The target is a DUF357 domain-containing protein, of which the sequence below may be a single domain. The site is a largely helical surface that mixes acidic side chains with aromatic and small polar ones, and the binder is an antibody Fv.

Target: MIRRREENRSKPAKTMNPDGGLEGDLRAETLKWQKRAEDLFSSASGDEHFLENISAYLSDSNYFLEKGDLIRAFEAVVWAWAWMEIGLEIKCLKKKG

Starting Fv: VH: QVQLLQSGAELVRPGASVTLSCKASGYTSPFSVMHWVKQTPVRGLDWIGAFLPYKGKAASNQKVKGRAILTADKSSSTAYMELRSLTSEDSAVYYCTRRFRGLSMEVWGTGTTVTVSS VL: DVLMTQTPLSLPVSLGGQASISCRSSQSLVLNNGNSYLEWYLQKPGQSPKLLIYKISNRASGVPDRFSGSGSGTDFTLKISRVETEDLGVYYCFQGLHKPRTFGGGTKLEIK

The predicted pose of the binder on its target:
């Protein structure tokens, strides 16, 4: 994520999320990717081991977000997304209709 | 800190049904898969099935097909297993279990003893 | 169903000794995608089962390094060095790849 600063080159630009700062950005990204991953997951079918693993990562992401562990919450949803993208690429998963 | 709290012991007659519950405390997720496992002294551990929230359906062992109904209530974080048409072979301890942190961690309930007695 | 055959059924050991438990599956538990689905559980007296090893050789959280798993394909081994009283109980192997998921028959580790 690219940020602009008038006076500090080492810090990211301000974000539009209401919490502000890095934590606010991380929370906003986590929520965004959770929704994207959940939407893609709802349209996916195929190999049951892929599906169960993806659902476990989505569950992990929700768990860590609820506990305020934003780093692990974001990490888990990225894993869920990666398993879906790989599953689709190698044809272990497919999109419905 | 996550615990699976199972319902209390059941004494039932052959032919009856029983519903066992498993409540997850301290954690809620609409995506968690809950597995059920049966234990007897003779056969040891037998996987019964799981409720798959992303399908809204259960996957169950053929041995209990049609008799075991697995469901979940997301709002109460409680999973249920109903066993129908009970026989003495259903006398067992029944556990619920789920995985966390990918595959590296697993939590088990305390078990519910079902005794089917004629 | 995939048959999981454990040997021995009962394993007496001395405290501080070493134990080795074998599990053989009737089908391969390693897929071409690199995933492995062999696990080991311990059930201590009066307790629920607990995960010891996942993916053949990975120790679950909090499991001491005197527990080690090995094997491939259809032949798997759990080794316990320097057995302690807290290690006593029944050990089960488990496969999660093939439907239905199945456990081995168990191996009781007990003091000789």
């Amino acid at each position: 994520m690219i940020r602009r600063r008038e006076e500090n080159r080492s810090k990211p630009a301000k974000t539009m999320n209401p919490d502000g700062g890095l934590e606010g950005d991380l929370r906003a990204e986590t929520l965004k990717w959770q929704k994207r991953a959940e939407d893609l997951f709802s349209s996916a079918s195929g190999d049951e081991h892929f599906l169960e693993n993806i659902s476990a990562y989505l569950s992990d992401s929700n768990y860590f977000l609820e506990k305020g562990d934003l780093i692990r919450a974001f990490e888990a949803v990225v894993w869920a997304w990666a398993w879906m993208e790989i599953g689709l690429e190698i044809k272990c998963l497919k999109k419905k209709g | 800190q996550v615990q699976l709290l199972q319902s209390g012991a059941e004494l039932v007659r052959p032919g009856a049904s029983v519903t066992l519950s498993c409540k997850a405390s301290g954690y809620t997720s609409p995506f968690s898969v809950m597995h059920w496992v049966k234990q007897t002294p003779v056969r040891g551990l037998d996987w019964i099935g799981a409720f798959l929230p992303y399908k809204g359906k259960a996957a169950s062992n053929q041995k209990v097909k049609g008799r075991a109904i697995l469901t979940a209530d997301k709002s109460s974080s409680t999973a249920y297993m109903e066993l129908r048409s009970l026989t003495s072979e259903d006398s067992a301890v029944y556990y619920c279990t789920r995985r966390f942190r990918g595959l590296s961690m697993e939590v088990w309930g305390t078990g519910t003893t079902v005794t089917v007695s004629s | 169903d995939v048959l999981m055959t454990q040997t021995p059924l009962s394993l007496p050991v001395s405290l501080g000794g070493q134990a080795s438990i074998s599990c053989r599956s009737s089908q391969s538990l390693v897929l071409n995608n690199g995933n492995s689905y062999l696990e080991w559980y311990l059930q201590k007296p009066g307790q629920s089962p607990k995960l010891l090893i996942y993916k053949i050789s990975n120790r679950a959280s909090g499991v001491p390094d005197r527990f080690s798993g090995s094997g491939s394909g259809t032949d798997f081994t759990l080794k316990i060095s320097r057995v302690e009283t807290e290690d006593l109980g029944v050990y089960y192997c488990f496969q999660g790849l093939h439907k239905p998921r199945t456990f081995g028959g168990g191996t009781k580790l007990e003091i000789k």

Every structure and binding outcome here comes from computation, not from measurement. Numbering runs sequentially along each chain rather than following an antibody scheme. Residues marked heavy or light belong to the Fv, and all others to the target. Each design is compared with the template, the best design so far.

## Design 1: light L31H

Introducing light L31H raises the predicted affinity for the target. The leucine, in CDR-L1, makes no lasting contact, whereas histidine hydrogen bonds to target D47. A polar ring that can donate a hydrogen bond probably suits this acidic loop residue better than a hydrocarbon does. This design becomes the template.

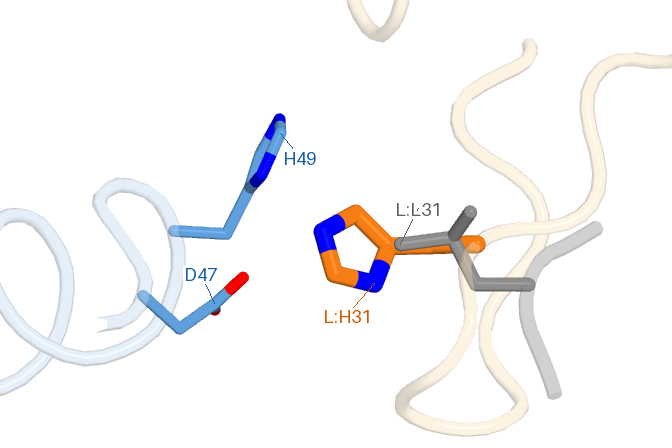
Light L31H near target D47 and H49, with the old binder laid onto the new pose, the old side chain gray, the new one orange and target residues blue. Throughout, dashed lines are the polar contacts of just the one model drawn; the description keeps to bonds found in a majority of the models.

## Design 2: heavy Y54M

Heavy Y54M is predicted to enhance affinity. In CDR-H2, the tyrosine lies against target F41, L51, E52 and S55 and hydrogen bonds to E48. Methionine keeps F41 but otherwise turns to E38 and S42. Heavy K55 now rests on F41 and bonds to its backbone, while heavy F31 trades F41 for S59. The flexible methionine may let the loop settle more closely around F41. The substitution is carried forward.

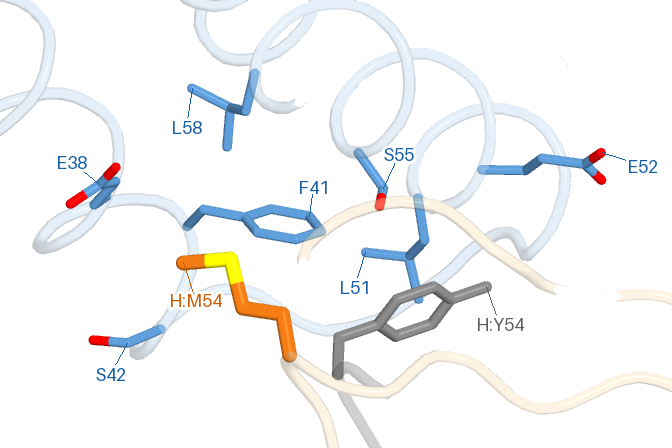
Heavy Y54M among target E38, F41, S42, L51, E52, S55 and L58.

## Design 3: heavy S32Y

Following heavy S32Y, modelled binding is reduced. The serine, in CDR-H1, bonds through its backbone to target S55, but tyrosine only grazes S55 and S59. Neighboring heavy F31 loses its own bond to S55 and its packing against L58 and S59, although heavy T28 gains a bond to E66. The ring seems too bulky for a spot so near the helix. The template stands.

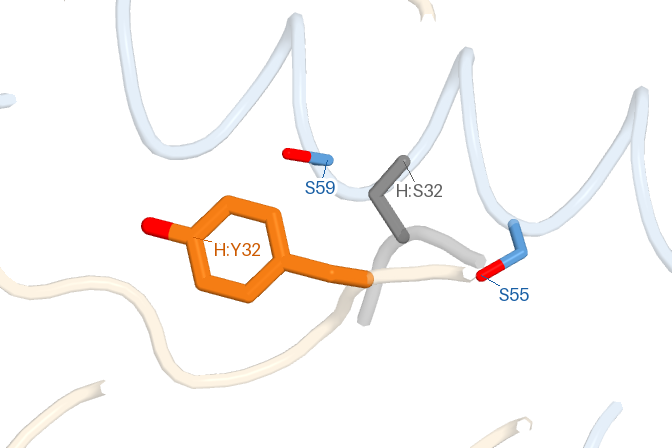
Heavy S32Y beside target S55 and S59.

## Design 4: heavy T28Y and light Y37V

With heavy T28Y and light Y37V, predicted affinity falls far below the template's. Heavy position 28, in CDR-H1, goes from brushing target E66 to having no stable contact. In CDR-L1, valine meets H49 as the tyrosine did, but the backbone bond from light G96 to H49 disappears. New heavy-chain contacts with F41 and Y63 evidently do not compensate. Either substitution could be responsible, and neither is kept.

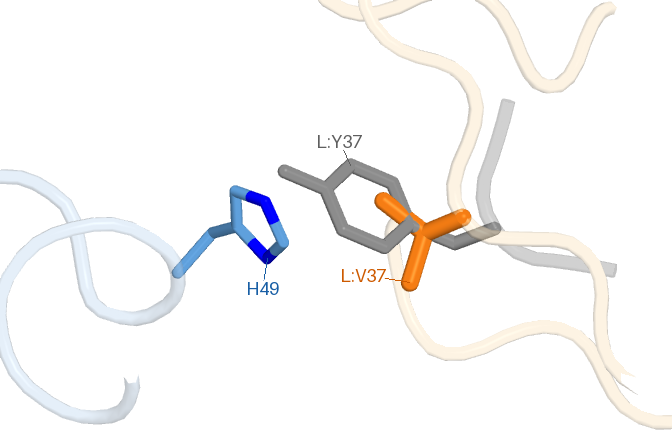
Light Y37V beside target H49.

## Design 5: heavy S32K

With heavy S32K, affinity will probably decrease sharply. The serine's backbone bonds to target S55, whereas the lysine variant cannot be placed on the target with confidence. Lysine might seem a match for an acidic surface, but this result and the tyrosine's together suggest that the position has room only for something small. Serine stays.

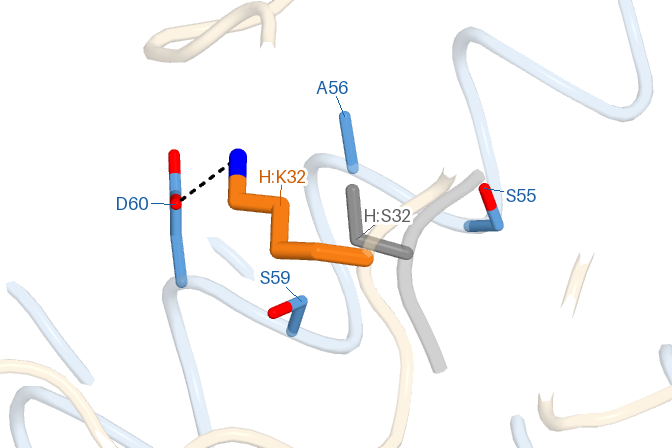
Heavy S32K with target S55, A56, S59 and D60.

## Design 6: heavy G26S and heavy G102R

Introducing heavy G26S and G102R lowers the predicted affinity. Heavy position 26, in CDR-H1, skims target Y63 and K67 as glycine and only Y63 as serine. In CDR-H3, arginine keeps the glycine's backbone bond to D60, lies against D60, F64 and E75, and forms a salt bridge with E75. Heavy F100 also gains packing. These richer contacts do not explain the decline, though replacing either glycine could strain its loop. Both substitutions are dropped.

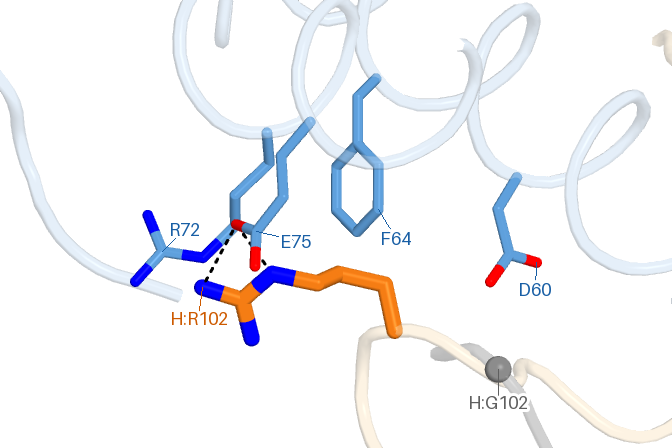
Heavy G102R with target D60, F64, R72 and E75, the old binder laid onto the new pose.

## Design 7: heavy F100Y and heavy G102T

Heavy F100Y with G102T, both in CDR-H3, is predicted to reduce affinity. The phenylalanine only brushes target D60, while tyrosine settles against Y63. Threonine retains the backbone bond to D60 and adds side-chain bonding and packing there. Again the contacts offer no explanation. Designs 6 and 7 both remove heavy G102, so its flexibility may matter, but neither tests it alone. The template is unchanged.

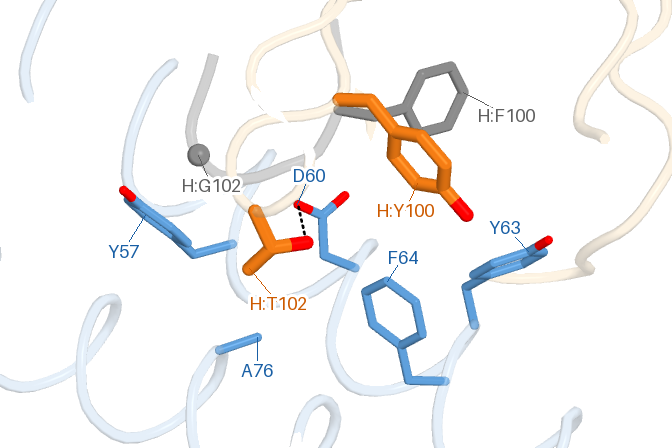
Heavy G102T and F100Y with target Y57, D60, Y63, F64 and A76, the old binder laid onto the new pose.

## Design 8: heavy Y27F

Following heavy Y27F, computed binding is weaker. This CDR-H1 tyrosine rests on target Y63 and hydrogen bonds to S59. Phenylalanine keeps Y63 and adds N62, and heavy F31 regains F41, but the bond to S59 is gone. Since the substitution removes only a hydroxyl, that group appears to be useful beside this polar stretch of helix. Tyrosine is retained.

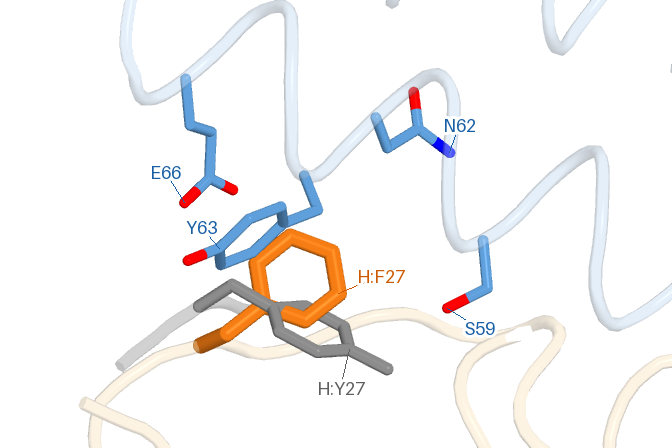
Heavy Y27F with target S59, N62, Y63 and E66.

## Design 9: heavy V33T and light L97S

With heavy V33T and light L97S, predicted affinity improves over the template. Threonine, in CDR-H1, sits against target E52 as valine did, offering a similar shape with more polarity beside a carboxylate. In CDR-L3, a leucine that hardly reaches H49 becomes a serine with no lasting contact.

Elsewhere, heavy T28 bonds to E66, heavy H35 packs against E52, and light N33 takes over the D47 bond from light H31. The benefit cannot be assigned to either substitution alone, and both enter the template.

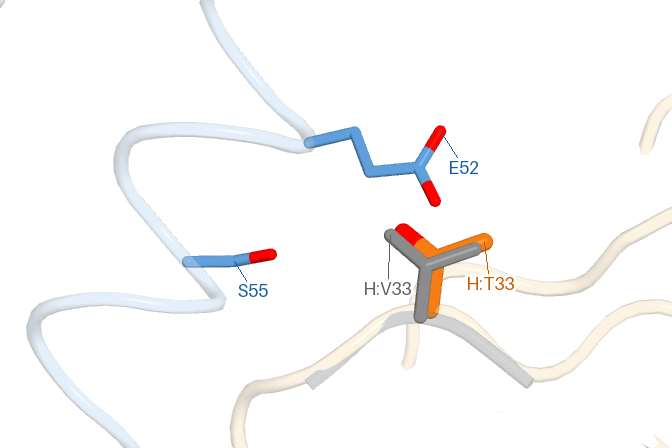
Heavy V33T beside target E52 and S55.

## Design 10: heavy Y27W and heavy T28V

With heavy Y27W and T28V, affinity will probably drop steeply. In the template, the tyrosine lies on target Y63 and the threonine bonds to E66. The variant has no reliable pose, so its contacts cannot be read. Valine lacks the threonine's hydroxyl and tryptophan may crowd the helix, but both explanations are conjecture. The pair is discarded.

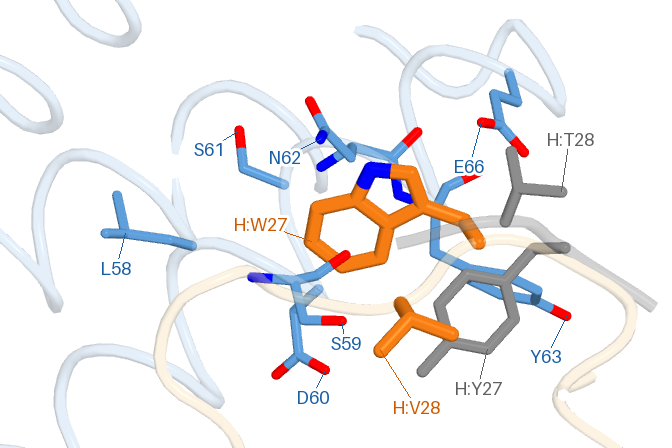
Heavy Y27W and T28V, laid onto the earlier design's pose, with target L58 through Y63 and E66.

## Design 11: heavy Y27I and light Y37L

Introducing heavy Y27I and light Y37L greatly lowers the predicted affinity. Isoleucine keeps the contact with target Y63 and adds S59, while leucine still meets H49. However, light H31 and light G96 both lose hold of H49, and heavy L103 leaves N53. The light G96 bond also vanishes in design 4, hinting that the light Y37 ring helps organize the residues around H49, although neither design isolates it. Both tyrosines stay.

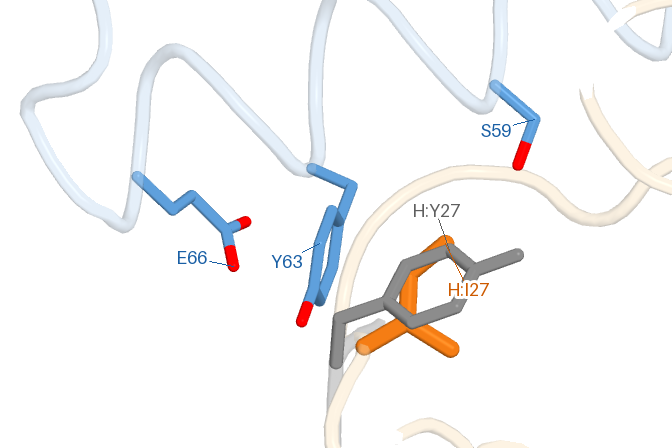
Heavy Y27I with target S59, Y63 and E66.

## Design 12: heavy Y27M and heavy S29F

Heavy Y27M with S29F is predicted to reduce affinity markedly. Methionine only grazes target S59 and Y63, where tyrosine packs against Y63. Heavy position 29 makes no stable contact as either residue. Between them, heavy T28 swings from E66 to S59, while heavy H35 loses its packing on E52 and heavy K55 its bond to the S42 backbone. CDR-H1 seems to shift unfavorably, and the template is kept.

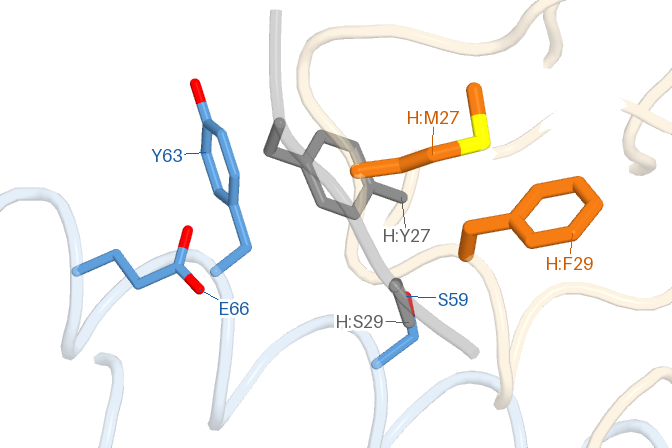
Heavy Y27M and S29F with target S59, Y63 and E66.

## Design 13: heavy K55N

Following heavy K55N, modelled binding is reduced. The CDR-H2 lysine lies along target F41 and hydrogen bonds to the backbone of F41, S42 and A44, where a helix gives way to a loop. Asparagine merely brushes L51. Exposed carbonyls at a helix end suit a positive amine, and the shorter, neutral side chain probably cannot reach them. Lysine remains.

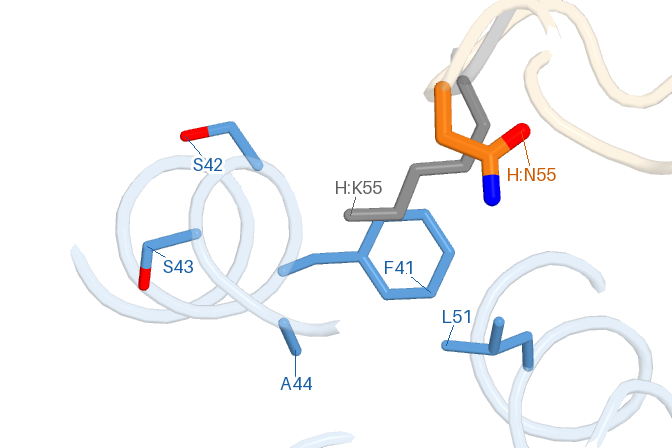
Heavy K55N with target F41, S42, S43, A44 and L51.

## Design 14: heavy R99E and light G96S

With heavy R99E and light G96S, predicted affinity rises above the template's. In CDR-H3, the arginine hardly touches target E52 and A56. Glutamate bonds to N53 and packs against N53 and A56, despite sitting near the like charge of E52. In CDR-L3, serine preserves the glycine's backbone bond to H49.

Heavy R98 gains a salt bridge with D60, and the backbones of heavy Q1 and V2 bond to Y63. Heavy H35 and L103 give up packing on E52 and N53, respectively. Better fit may outweigh the charge repulsion, though the two substitutions cannot be separated. Both are carried forward.

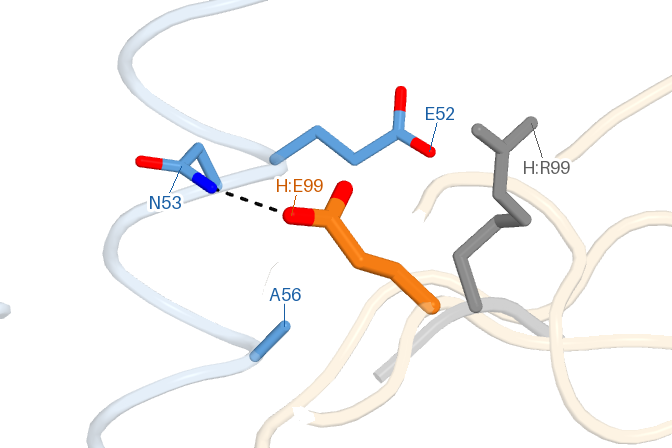
Heavy R99E with target E52, N53 and A56.

## Design 15: heavy E99S and light K55L

With heavy E99S and light K55L, affinity will probably decrease greatly. Serine removes the like charge near target E52 but loses N53 and only skims E52 and A56. In CDR-L2, the lysine's faint contact with W83 disappears with leucine. Heavy Q1 and V2 release Y63, and heavy F100 leaves F64. Like arginine, serine fails to engage N53, which suggests a role for glutamate, although the light substitution may share the cost. Neither is adopted.

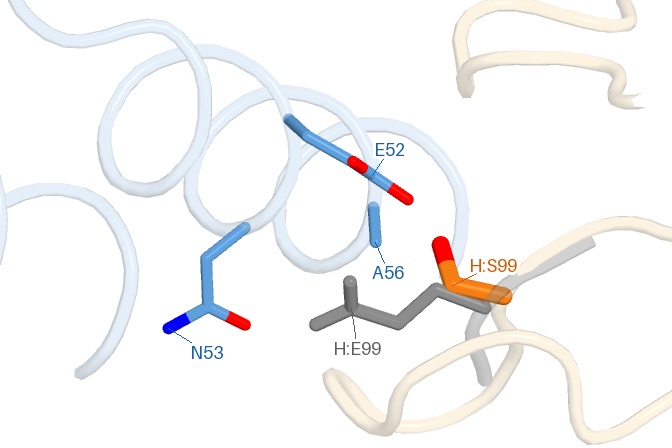
Heavy E99S with target E52, N53 and A56.

## Design 16: heavy T33N and light S96H

Introducing heavy T33N and light S96H sharply lowers the predicted affinity. The template's threonine packs against target E52, and its serine bonds through the backbone to H49. The variant yields no trustworthy pose. Asparagine lacks the branched shape shared by valine and threonine, and histidine is much larger than glycine or serine, so either could disturb the fit. The template stands.

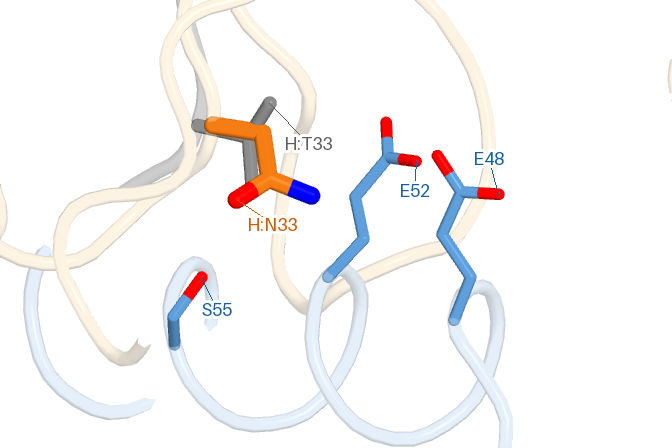
Heavy T33N, laid onto the earlier design's pose, with target E48, E52 and S55.

## Design 17: heavy Y27F and heavy R98Y

Heavy Y27F with R98Y is predicted to reduce affinity greatly. Phenylalanine keeps target Y63 and adds S59. In CDR-H3, tyrosine preserves the arginine's hydrogen bond to S59 but cannot form its salt bridge with D60. Heavy E99 also loses N53, and heavy V2 its bond to Y63. Heavy Y27F is already unfavorable alone in an earlier template, and the missing charge plausibly adds to the cost. Both substitutions are rejected.

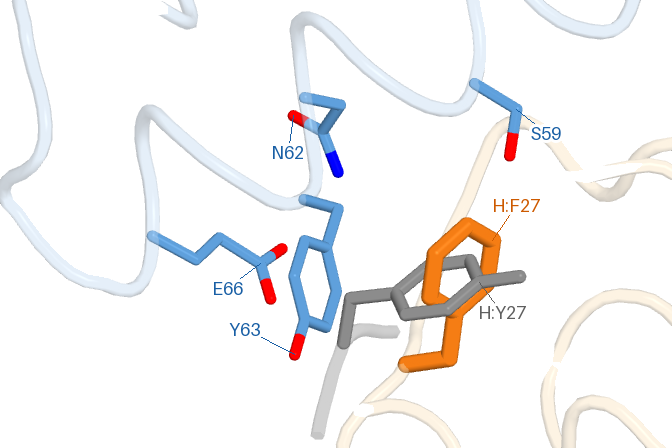
Heavy Y27F with target S59, N62, Y63 and E66.

## The final design and the target's preferences

Design 14 is the best overall, with a confidently modelled interface and predicted binding far better than the starting Fv's. It carries heavy V33T, Y54M and R99E, and light L31H, G96S and L97S.

Final Fv: VH: QVQLLQSGAELVRPGASVTLSCKASGYTSPFSTMHWVKQTPVRGLDWIGAFLPMKGKAASNQKVKGRAILTADKSSSTAYMELRSLTSEDSAVYYCTREFRGLSMEVWGTGTTVTVSS VL: DVLMTQTPLSLPVSLGGQASISCRSSQSLVHNNGNSYLEWYLQKPGQSPKLLIYKISNRASGVPDRFSGSGSGTDFTLKISRVETEDLGVYYCFQSSHKPRTFGGGTKLEIK

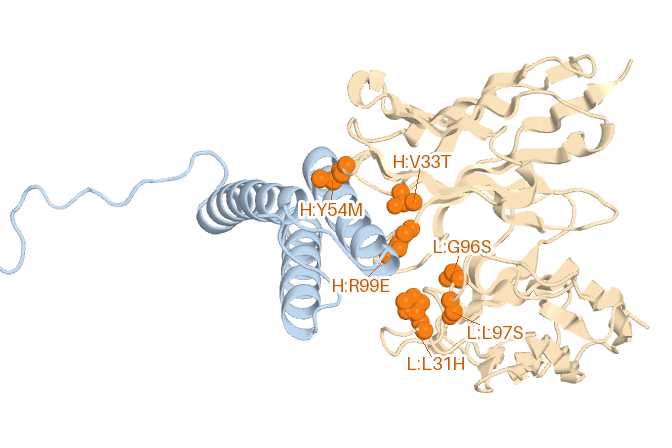
The whole final complex, with the target pale blue, the binder pale orange and side chains that differ from the start as orange spheres.

Around target F41, the predictions favor flexible, long side chains: methionine at heavy 54 for packing and lysine at heavy 55 to reach the backbone. Along the helix from S59 to E66, they favor tyrosine at heavy 27 against Y63, a hydroxyl at heavy 28 for E66, and a positive charge at heavy 98 for D60. Near the middle of the site, they favor small residues at heavy 32 and 33, and glutamate at heavy 99 against N53.

On the light chain, the preferred arrangement surrounds target H49 with the rings of light H31 and Y37 and the backbone of a small residue at light 96. Light N33 bonds to D47, while light K99 and R101 pair with the acidic E48 and E52, though these residues are never varied.

The predictions disfavor bulk at heavy 32 and a short, neutral residue at heavy 55. Every design that replaces heavy Y27, heavy G102 or light Y37 also fares worse, although most of that evidence comes from paired substitutions. Extra contacts or an opposite charge do not by themselves ensure better predicted binding.